# Side-chain recognition between a minibinder and CheD

The target is the probable chemoreceptor glutamine deamidase CheD from Teredinibacter sp. KSP-S5-2.

Target sequence: MFIGNNIYYLITGEIFFSHQPIKIQTTLGSCVAVTVWNPEKRYGGMCHFLLPYSSKKEAEKPDGFYGVHAVRYMKGRMEKEGNARDYQVGLYGGGSLFFSPDKTRNVGCKNIQLAEQWVKQEKLNVVETSLGGDNARTLVMDLENGKIDVRLYPVPLDGNRQ

Starting minibinder: MENYKKIMEKFMELSVKVRKKLLEYAKEKGKFDDELNEDLNNYTLLFQYIFDIYEFDGDEEILINAIDKYLKKGEKIKQKYKI

The predicted pose of the binder on its target:
Amino acid sequence: MFIGNNIYYLITGEIFFSHQPIKIQTTLGSCVAVTVWNPEKRYGGMCHFLLPYSSKKEAEKPDGFYGVHAVRYMKGRMEKEGNARDYQVGLYGGGSLFFSPDKTRNVGCKNIQLAEQWVKQEKLNVVETSLGGDNARTLVMDLENGKIDVRLYPVPLDGNRQ
Amino acid sequence: MENYKKIMEKFMELSVKVRKKLLEYAKEKGKFDDELNEDLNNYTLLFQYIFDIYEFDGDEEILINAIDKYLKKGEKIKQKYKI
Repeated sequence: MFIGNNIYYLITGEIFFSHQPIKIQTTLGSCVAVTVWNPEKRYGGMCHFLLPYSSKKEAEKPDGFYGVHAVRYMKGRMEKEGNARDYQVGLYGGGSLFFSPDKTRNVGCKNIQLAEQWVKQEKLNVVETSLGGDNARTLVMDLENGKIDVRLYPVPLDGNRQ
Repeated sequence: MENYKKIMEKFMELSVKVRKKLLEYAKEKGKFDDELNEDLNNYTLLFQYIFDIYEFDGDEEILINAIDKYLKKGEKIKQKYKI
């Protein structure tokens, strides 16, 4: 949703692409954002997915909440405006918000694994990553130049102490 | 945690609605200030934390406490911004 002159706030489950020199902002805990920018086409976008796939085996929906659907949609948009391999790709988020003795079983870790597997399988040009750890992130992607500003901060939630 | 599946689906919908209403408030006001951004970010992170607990069979008491915090924060946001 546009929140002023040139800022689009991307909420969880949304995917947004534009040729316009606007900023896309999002906030990540365990969610992962994928950014894509084509400097020649002056075209790019961002997704923000919550979960890698439906772990409860519900009927599949083309839904940006799930990483498998989000990255498929991202590639389709990229291929409409050049080749997917011409895009500068960034991967962000996947932090640990929940205490877990097995760090391979949290949402953030599984979201990271999905995103990393996708970029490897598709042979994409990954130019930046900011993944994992115990911090939240706020991203601002500038579609004028493809620059991503990443701000890390401590998780303000006391829930993981209880 | 299987018995929370319908509740979690409703929470996904609720989170989208509250965040959209808060963003609509920001658009009507004509700017996105630091206080509103902080409230939106904290609400977003609590939502993601609840799903992290739920998806990986976390402690039920921790989940219930997190859901309670989420509902209370949503009501505080609605009161603060009159939405």

All structures and binding outcomes described here are computed predictions, with no experimental measurements behind them.

## The target's N-terminus and strands

Trial 1 makes the mutation K20A in the starting design, the first incumbent. For this variant, predicted affinity falls. In the binder's first helix, K20 lies against the target's M1 and I11, whereas alanine only grazes M1. The binder's distant F56 also loses the target's V107 and K110. Lysine has a long hydrocarbon stem beneath its charge, and that stem probably serves as a nonpolar cover for I11.

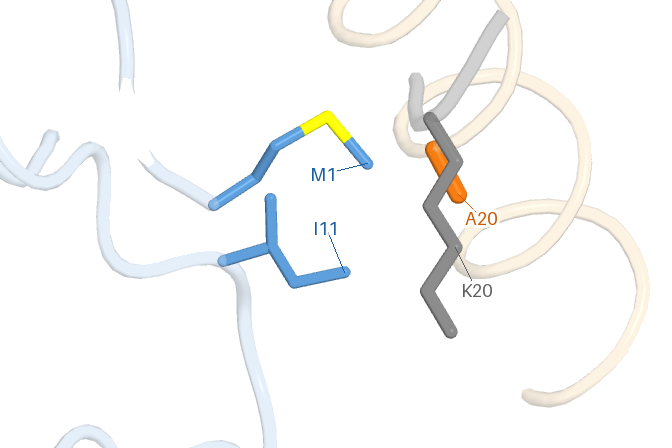
K20A beside the target's M1 and I11, with the old side chain gray, the new one orange and target residues blue. These views use one predicted model apiece and draw its polar contacts as dashes; some don't hold up in repeat predictions, and the text doesn't count them.

Trial 2 tests N41A. The substitution reduces predicted affinity. From the binder's second helix, N41 hydrogen-bonds to the target's strand residues Y9 and T27. Alanine still touches T27, but its methyl group can form neither bond, which suggests that these hydroxyl-bearing residues need a polar partner.

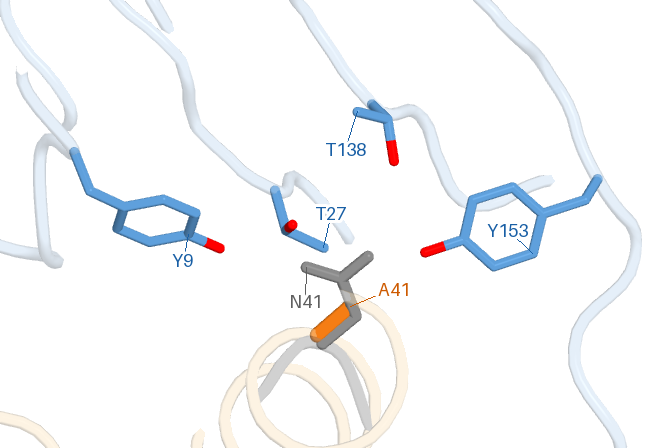
N41A with the target's Y9, T27, T138 and Y153.

## Along the binder's second helix

Trial 3 combines E2K/Y49L/E55W. The model suggests that these mutations leave affinity about where it was. Binder position 2 has no lasting target contact in either form. Leucine at 49 keeps the tyrosine's contacts with the target's L97, F98 and L157, giving up N160, so an aliphatic group may be adequate for this hydrophobic patch. Tryptophan at 55 adds the target's P52 and K110 to L51 and V107, while the binder's D52 stops packing against V107. The wider reach brings no net benefit, and the incumbent stays.

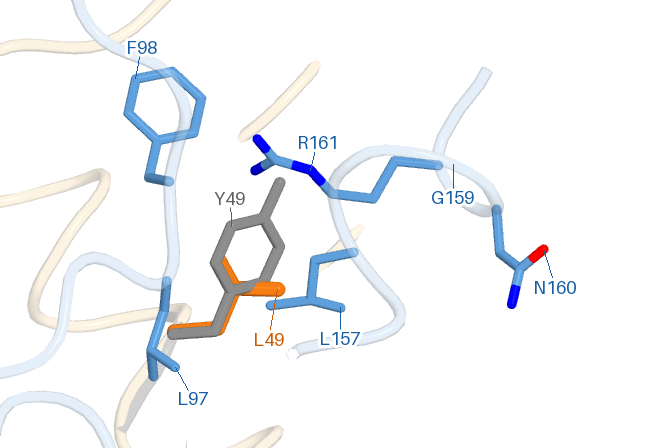
Y49L among target residues including L97, F98, L157 and N160.

Trial 4 introduces N42S/L45S/I53L. Where these mutations are made, computed affinity slips. The binder's L45 nestles among the target's T27, A136, Y153 and P156, a surface that serine only skims. Leucine at 53 loses the isoleucine's contact with the target's F98, and position 42 is marginal before and after. The binder's N41 also trades its hydrogen bond to the target's Y9 for one to T138. Lost nonpolar bulk at 45 is a plausible cause, though the trial does not isolate it.

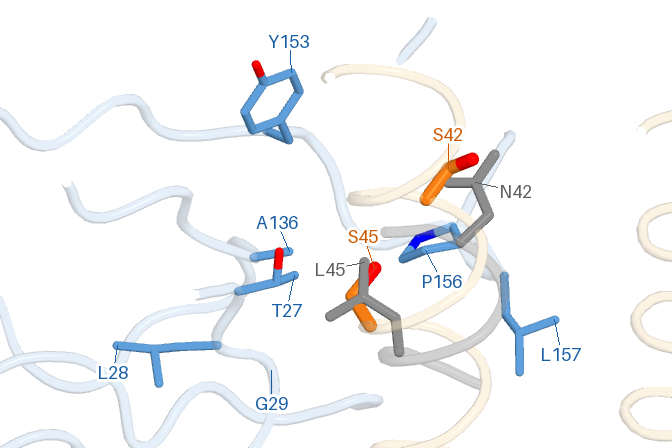
L45S and N42S near target residues including T27, A136, Y153 and P156.

Trial 5 makes E24D/L40I/L45Q. With these mutations, the binder is expected to bind far less tightly. Binder positions 24 and 40 keep their respective target partners, M1 and Y9. Glutamine at 45 replaces the leucine's close fit with glancing contacts to the target's L97, A136 and V155. The binder shifts, gaining a salt bridge from its D57 to the target's K56 but losing hydrogen bonds to the target's Y9 and H48. Neither serine nor glutamine reproduces the leucine's packing, so this site seems to call for hydrophobic character as well as size.

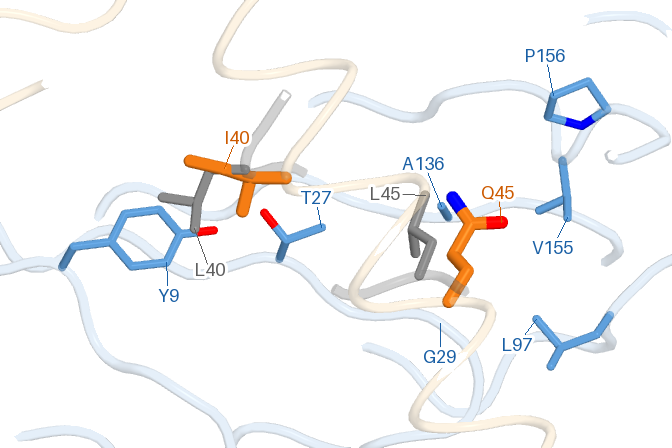
L45Q and L40I with target residues including Y9, T27, L97 and A136.

## Around the target's F98 and V107

Trial 6 brings in F51W/E55V/F56A. For this variant, predicted affinity rises, and it becomes the incumbent. The larger ring at 51 retains the target's L50 and extends to L51. Valine at 55 gives up L51 but stays against the target's V107, now as a wholly nonpolar neighbor. At 56, phenylalanine lay along the target's R105, N106, V107 and K110, whereas alanine meets F98.

Nearby, the binder's Q48 gains a hydrogen bond to the backbone of the target's C31, and the binder's D52 and I62 reach the target's L97 and F98, respectively. Redistributing bulk may let the helix seat more closely, but no single mutation can take the credit.

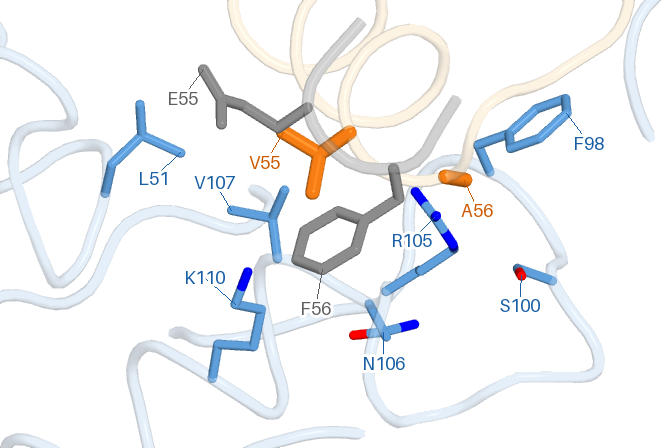
F56A and E55V amid target residues including L51, F98, R105 and V107.

Trial 7 places I62D in the new incumbent's third helix. The substitution is roughly neutral with respect to modelled affinity. Aspartate keeps only a trace of the isoleucine's contact with the target's F98, and the binder's D52 no longer rests against the target's L97. These contacts appear to be dispensable here, though the mutation is not carried forward.

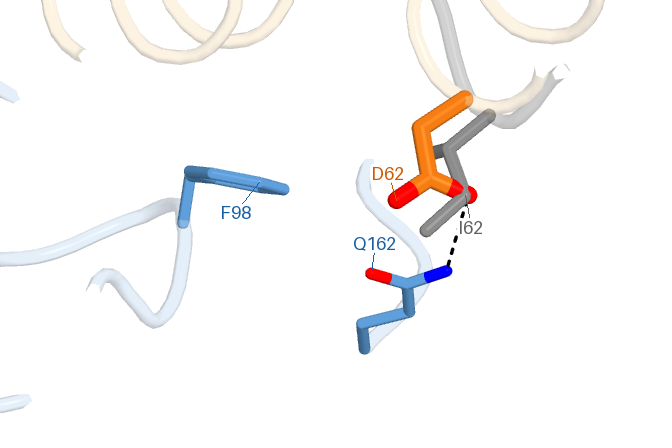
I62D near the target's F98 and Q162.

## Both flanks of the interface

Trial 8 tests K20W/L23F/Y49S. The model suggests that this set leaves affinity far lower than before. Tryptophan at 20 holds the target's M1 but loses I11, which phenylalanine at 23 adds to the leucine's former partners. Serine at 49 retains only the target's L97, surrendering F98, L157 and a hydrogen bond to N160. The bond between the binder's R19 and the target's T12 also disappears. Since leucine was tolerated at 49, uncovering the hydrophobic patch is a reasonable suspect, although the bulkier first helix may contribute.

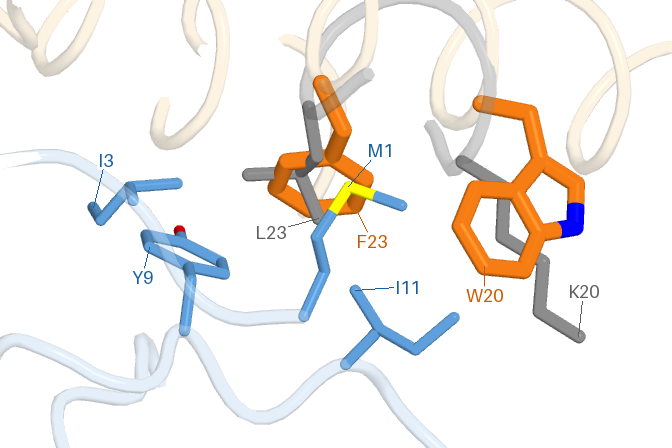
L23F and K20W with the target's M1, I3, Y9 and I11.

Trial 9 combines K20R/Y49E/A56Y. Where these changes are made, the binder's predicted affinity drops. Arginine preserves the charge at 20 yet, like alanine and tryptophan, misses the target's I11. Glutamate at 49 keeps only the target's F98 and brings a carboxylate to a nonpolar surface. Tyrosine at 56 leaves F98 for the stretch of target from R105 to K110 that phenylalanine once occupied. The binder's D52 meanwhile exchanges its hydrogen bond with the target's S30 for one to the V107 backbone. Any of these could account for the decline.

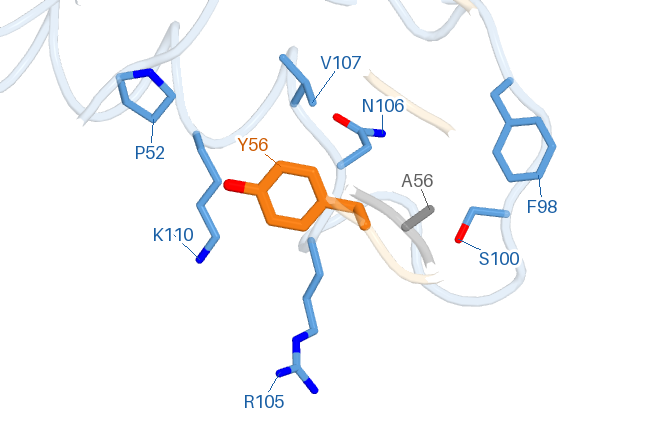
A56Y with target residues including F98, R105, N106, V107 and K110.

Trial 10 introduces V16T/V55I/D57W. With this set, the binder is expected to bind much less tightly. Threonine resembles valine in shape but carries a hydroxyl, and at 16 it loses the valine's contact with the target's F65. Isoleucine at 55 adds the target's L51 to V107, while position 57 only brushes the target's R105 in either form. The binder's R19 loses its bond to the target's T12, and the binder's I62 parts from F98. A disturbed first helix may be involved, but the contacts do not fully explain so large a loss.

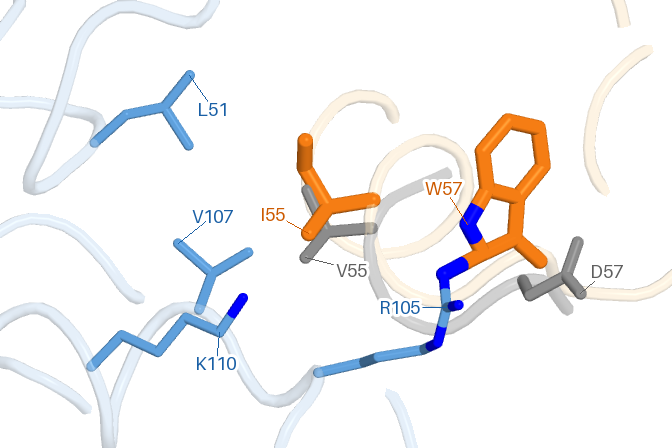
V55I and D57W beside the target's L51, R105, V107 and K110.

## The binder's third helix and first loop

Trial 11 makes K80Q. For this variant, computed affinity rises relative to the incumbent, and the mutation is kept. Neither lysine nor glutamine at this third-helix position has a persistent target contact. The only gain is remote, between the binder's M12 and the target's Y66, so the contacts offer no direct explanation.

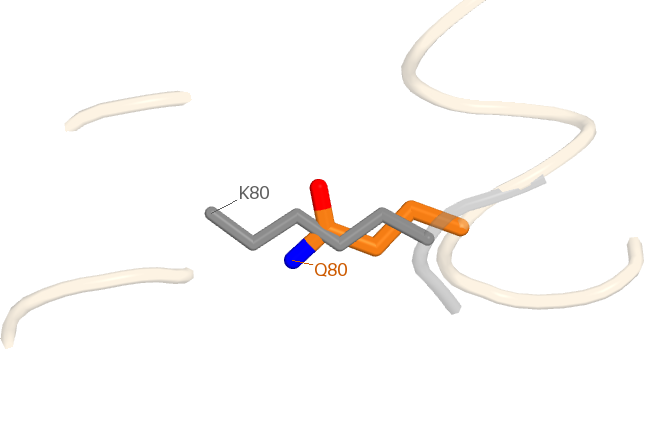
K80Q, with no target residue near enough to be drawn.

Trial 12 tests F32N in the incumbent that now carries Q80. The substitution greatly reduces predicted affinity. From the loop after the binder's first helix, F32 lays its ring against the target's I3 and Y9. The smaller, polar asparagine scarcely reaches the target's I3 and I7. Although some contacts form elsewhere, the binder's M12, V16 and R19 lose their respective interactions with the target's Y66, F65 and T12. The ring probably acts as a hydrophobic anchor that also helps position the first helix.

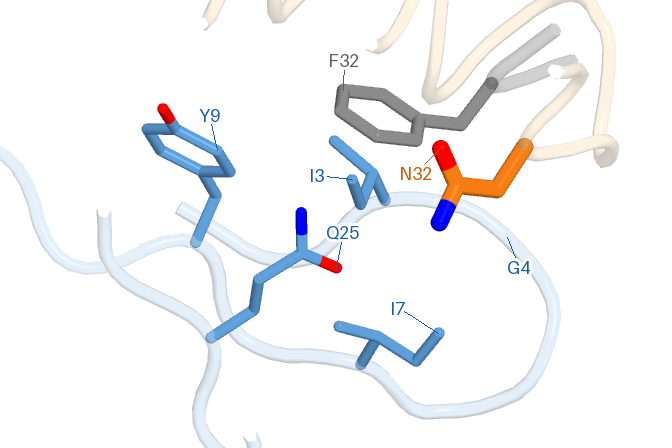
F32N near target residues including I3, I7 and Y9.

## The target's aromatic patches

Trial 13 brings in L40E/V55K/A56E. The model suggests that these mutations leave affinity far lower, and it cannot place the variant reliably on the target. In the incumbent, L40 meets the target's Y9, V55 its R105 and V107, and A56 its F98. The new contacts are unknown. Burying charges at these sites would plausibly cost favorable interactions with water, and lysine may also be repelled by R105.

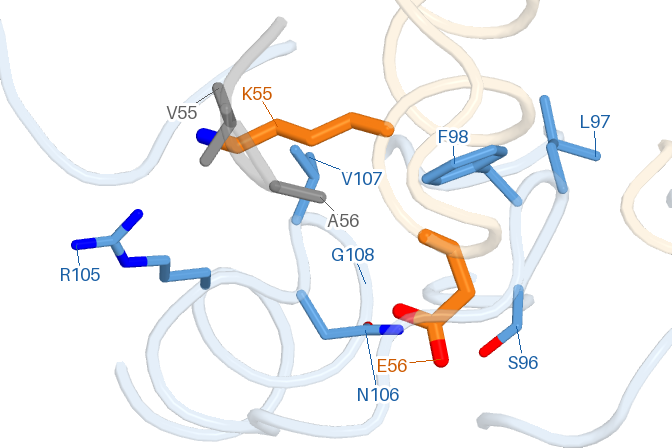
A56E and V55K, laid onto the incumbent's pose, with target residues including L97, F98, R105 and V107.

Trial 14 combines V16P/I62T/K69E. Where this set is introduced, modelled affinity slips. Proline at 16 loses the target's F65 and, lacking a backbone amide hydrogen, may distort the first helix. Consistent with that, the binder's R19 loses its bond to the target's T12, and its K20 leaves the target's I11. Threonine at 62 loosens contact with the target's F98, as aspartate did without penalty, and position 69 makes no steady contact either way. Suspicion therefore falls on the proline, without proof.

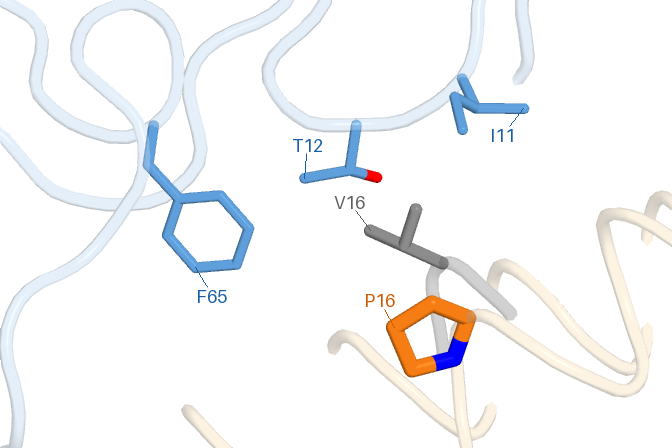
V16P with the target's I11, T12 and F65.

Trial 15 makes I53V. With this mutation, the binder is expected to bind about as tightly, and the incumbent is retained. Valine is one carbon smaller but similarly branched, and it still sits against the target's F98. The extra carbon apparently adds little.

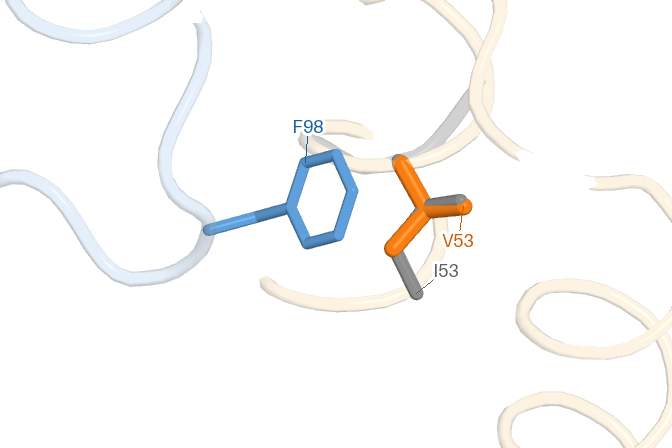
I53V beside the target's F98.

Trial 16 tests F32Y/N37H/L46F. For this variant, predicted affinity falls. Tyrosine at 32 keeps the target's I3 and Y9, histidine at 37 preserves the hydrogen bond to the target's Q25, and position 46 has no stable contact before or after. The losses lie elsewhere, as the binder's M12, R19 and F47 separate from the target's Y66, I11 and F65, respectively. A subtle change in seating is possible, but contacts at the mutated positions do not explain the result.

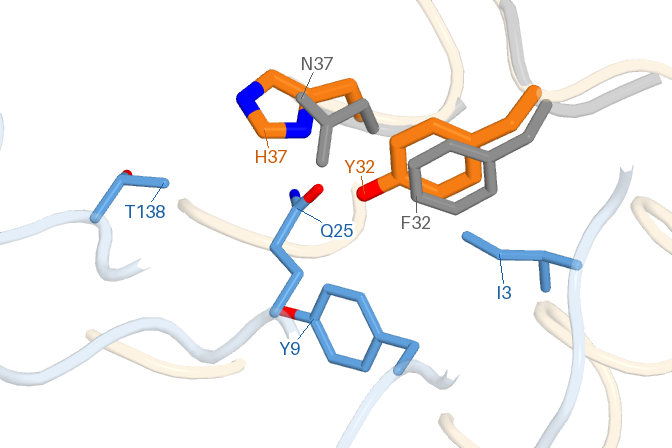
F32Y and N37H with the target's I3, Y9, Q25 and T138.

## The interface as a whole

The best design is the incumbent from trial 11. It carries F51W/E55V/F56A/K80Q and is predicted to bind far better than the starting design, through a confidently modelled interface.

Final sequence: MENYKKIMEKFMELSVKVRKKLLEYAKEKGKFDDELNEDLNNYTLLFQYIWDIYVADGDEEILINAIDKYLKKGEKIKQQYKI

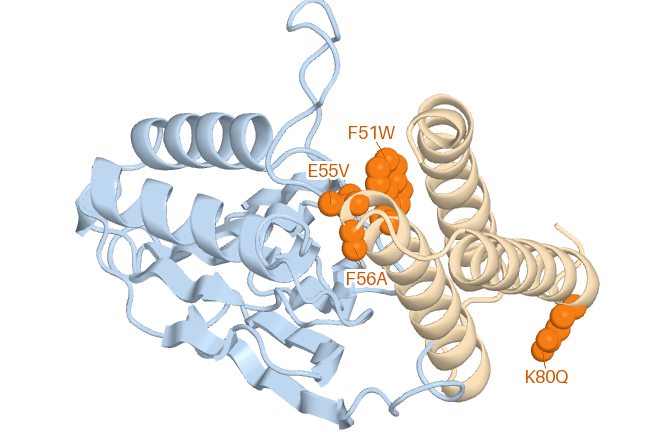
The whole final complex, with the target pale blue, the binder pale orange and the side chains of F51W/E55V/F56A/K80Q as orange spheres.

The predictions favor a binder that surrounds a hydrogen-bonded center with hydrophobic contacts. Single mutations give the clearest support to lysine at 20 over the target's I11, an aromatic ring at 32 against its I3 and Y9, and asparagine at 41 bonding to its Y9 and T27. The binder's Q48 and D52 bond to the target's loop around S30, and its R19 to the target's T12, although no mutation tests these positions directly.

Combined mutations point, less certainly, to leucine at binder position 45, valine at 16 facing the target's F65, and a large hydrophobic group such as tyrosine or leucine at 49 beside the target's L97 and F98. At the end of the second helix, the predictions favor W51, V55 and A56 together, with either isoleucine or valine at 53. They also favor glutamine at 80, for reasons that remain unclear.

The changes to avoid, on these predictions, are stripping the binder's K20 or N41 down to alanine, putting polar side chains at 16, 32 or 45, placing serine or glutamate at 49, introducing proline at 16, and charging 40, 55 and 56 together.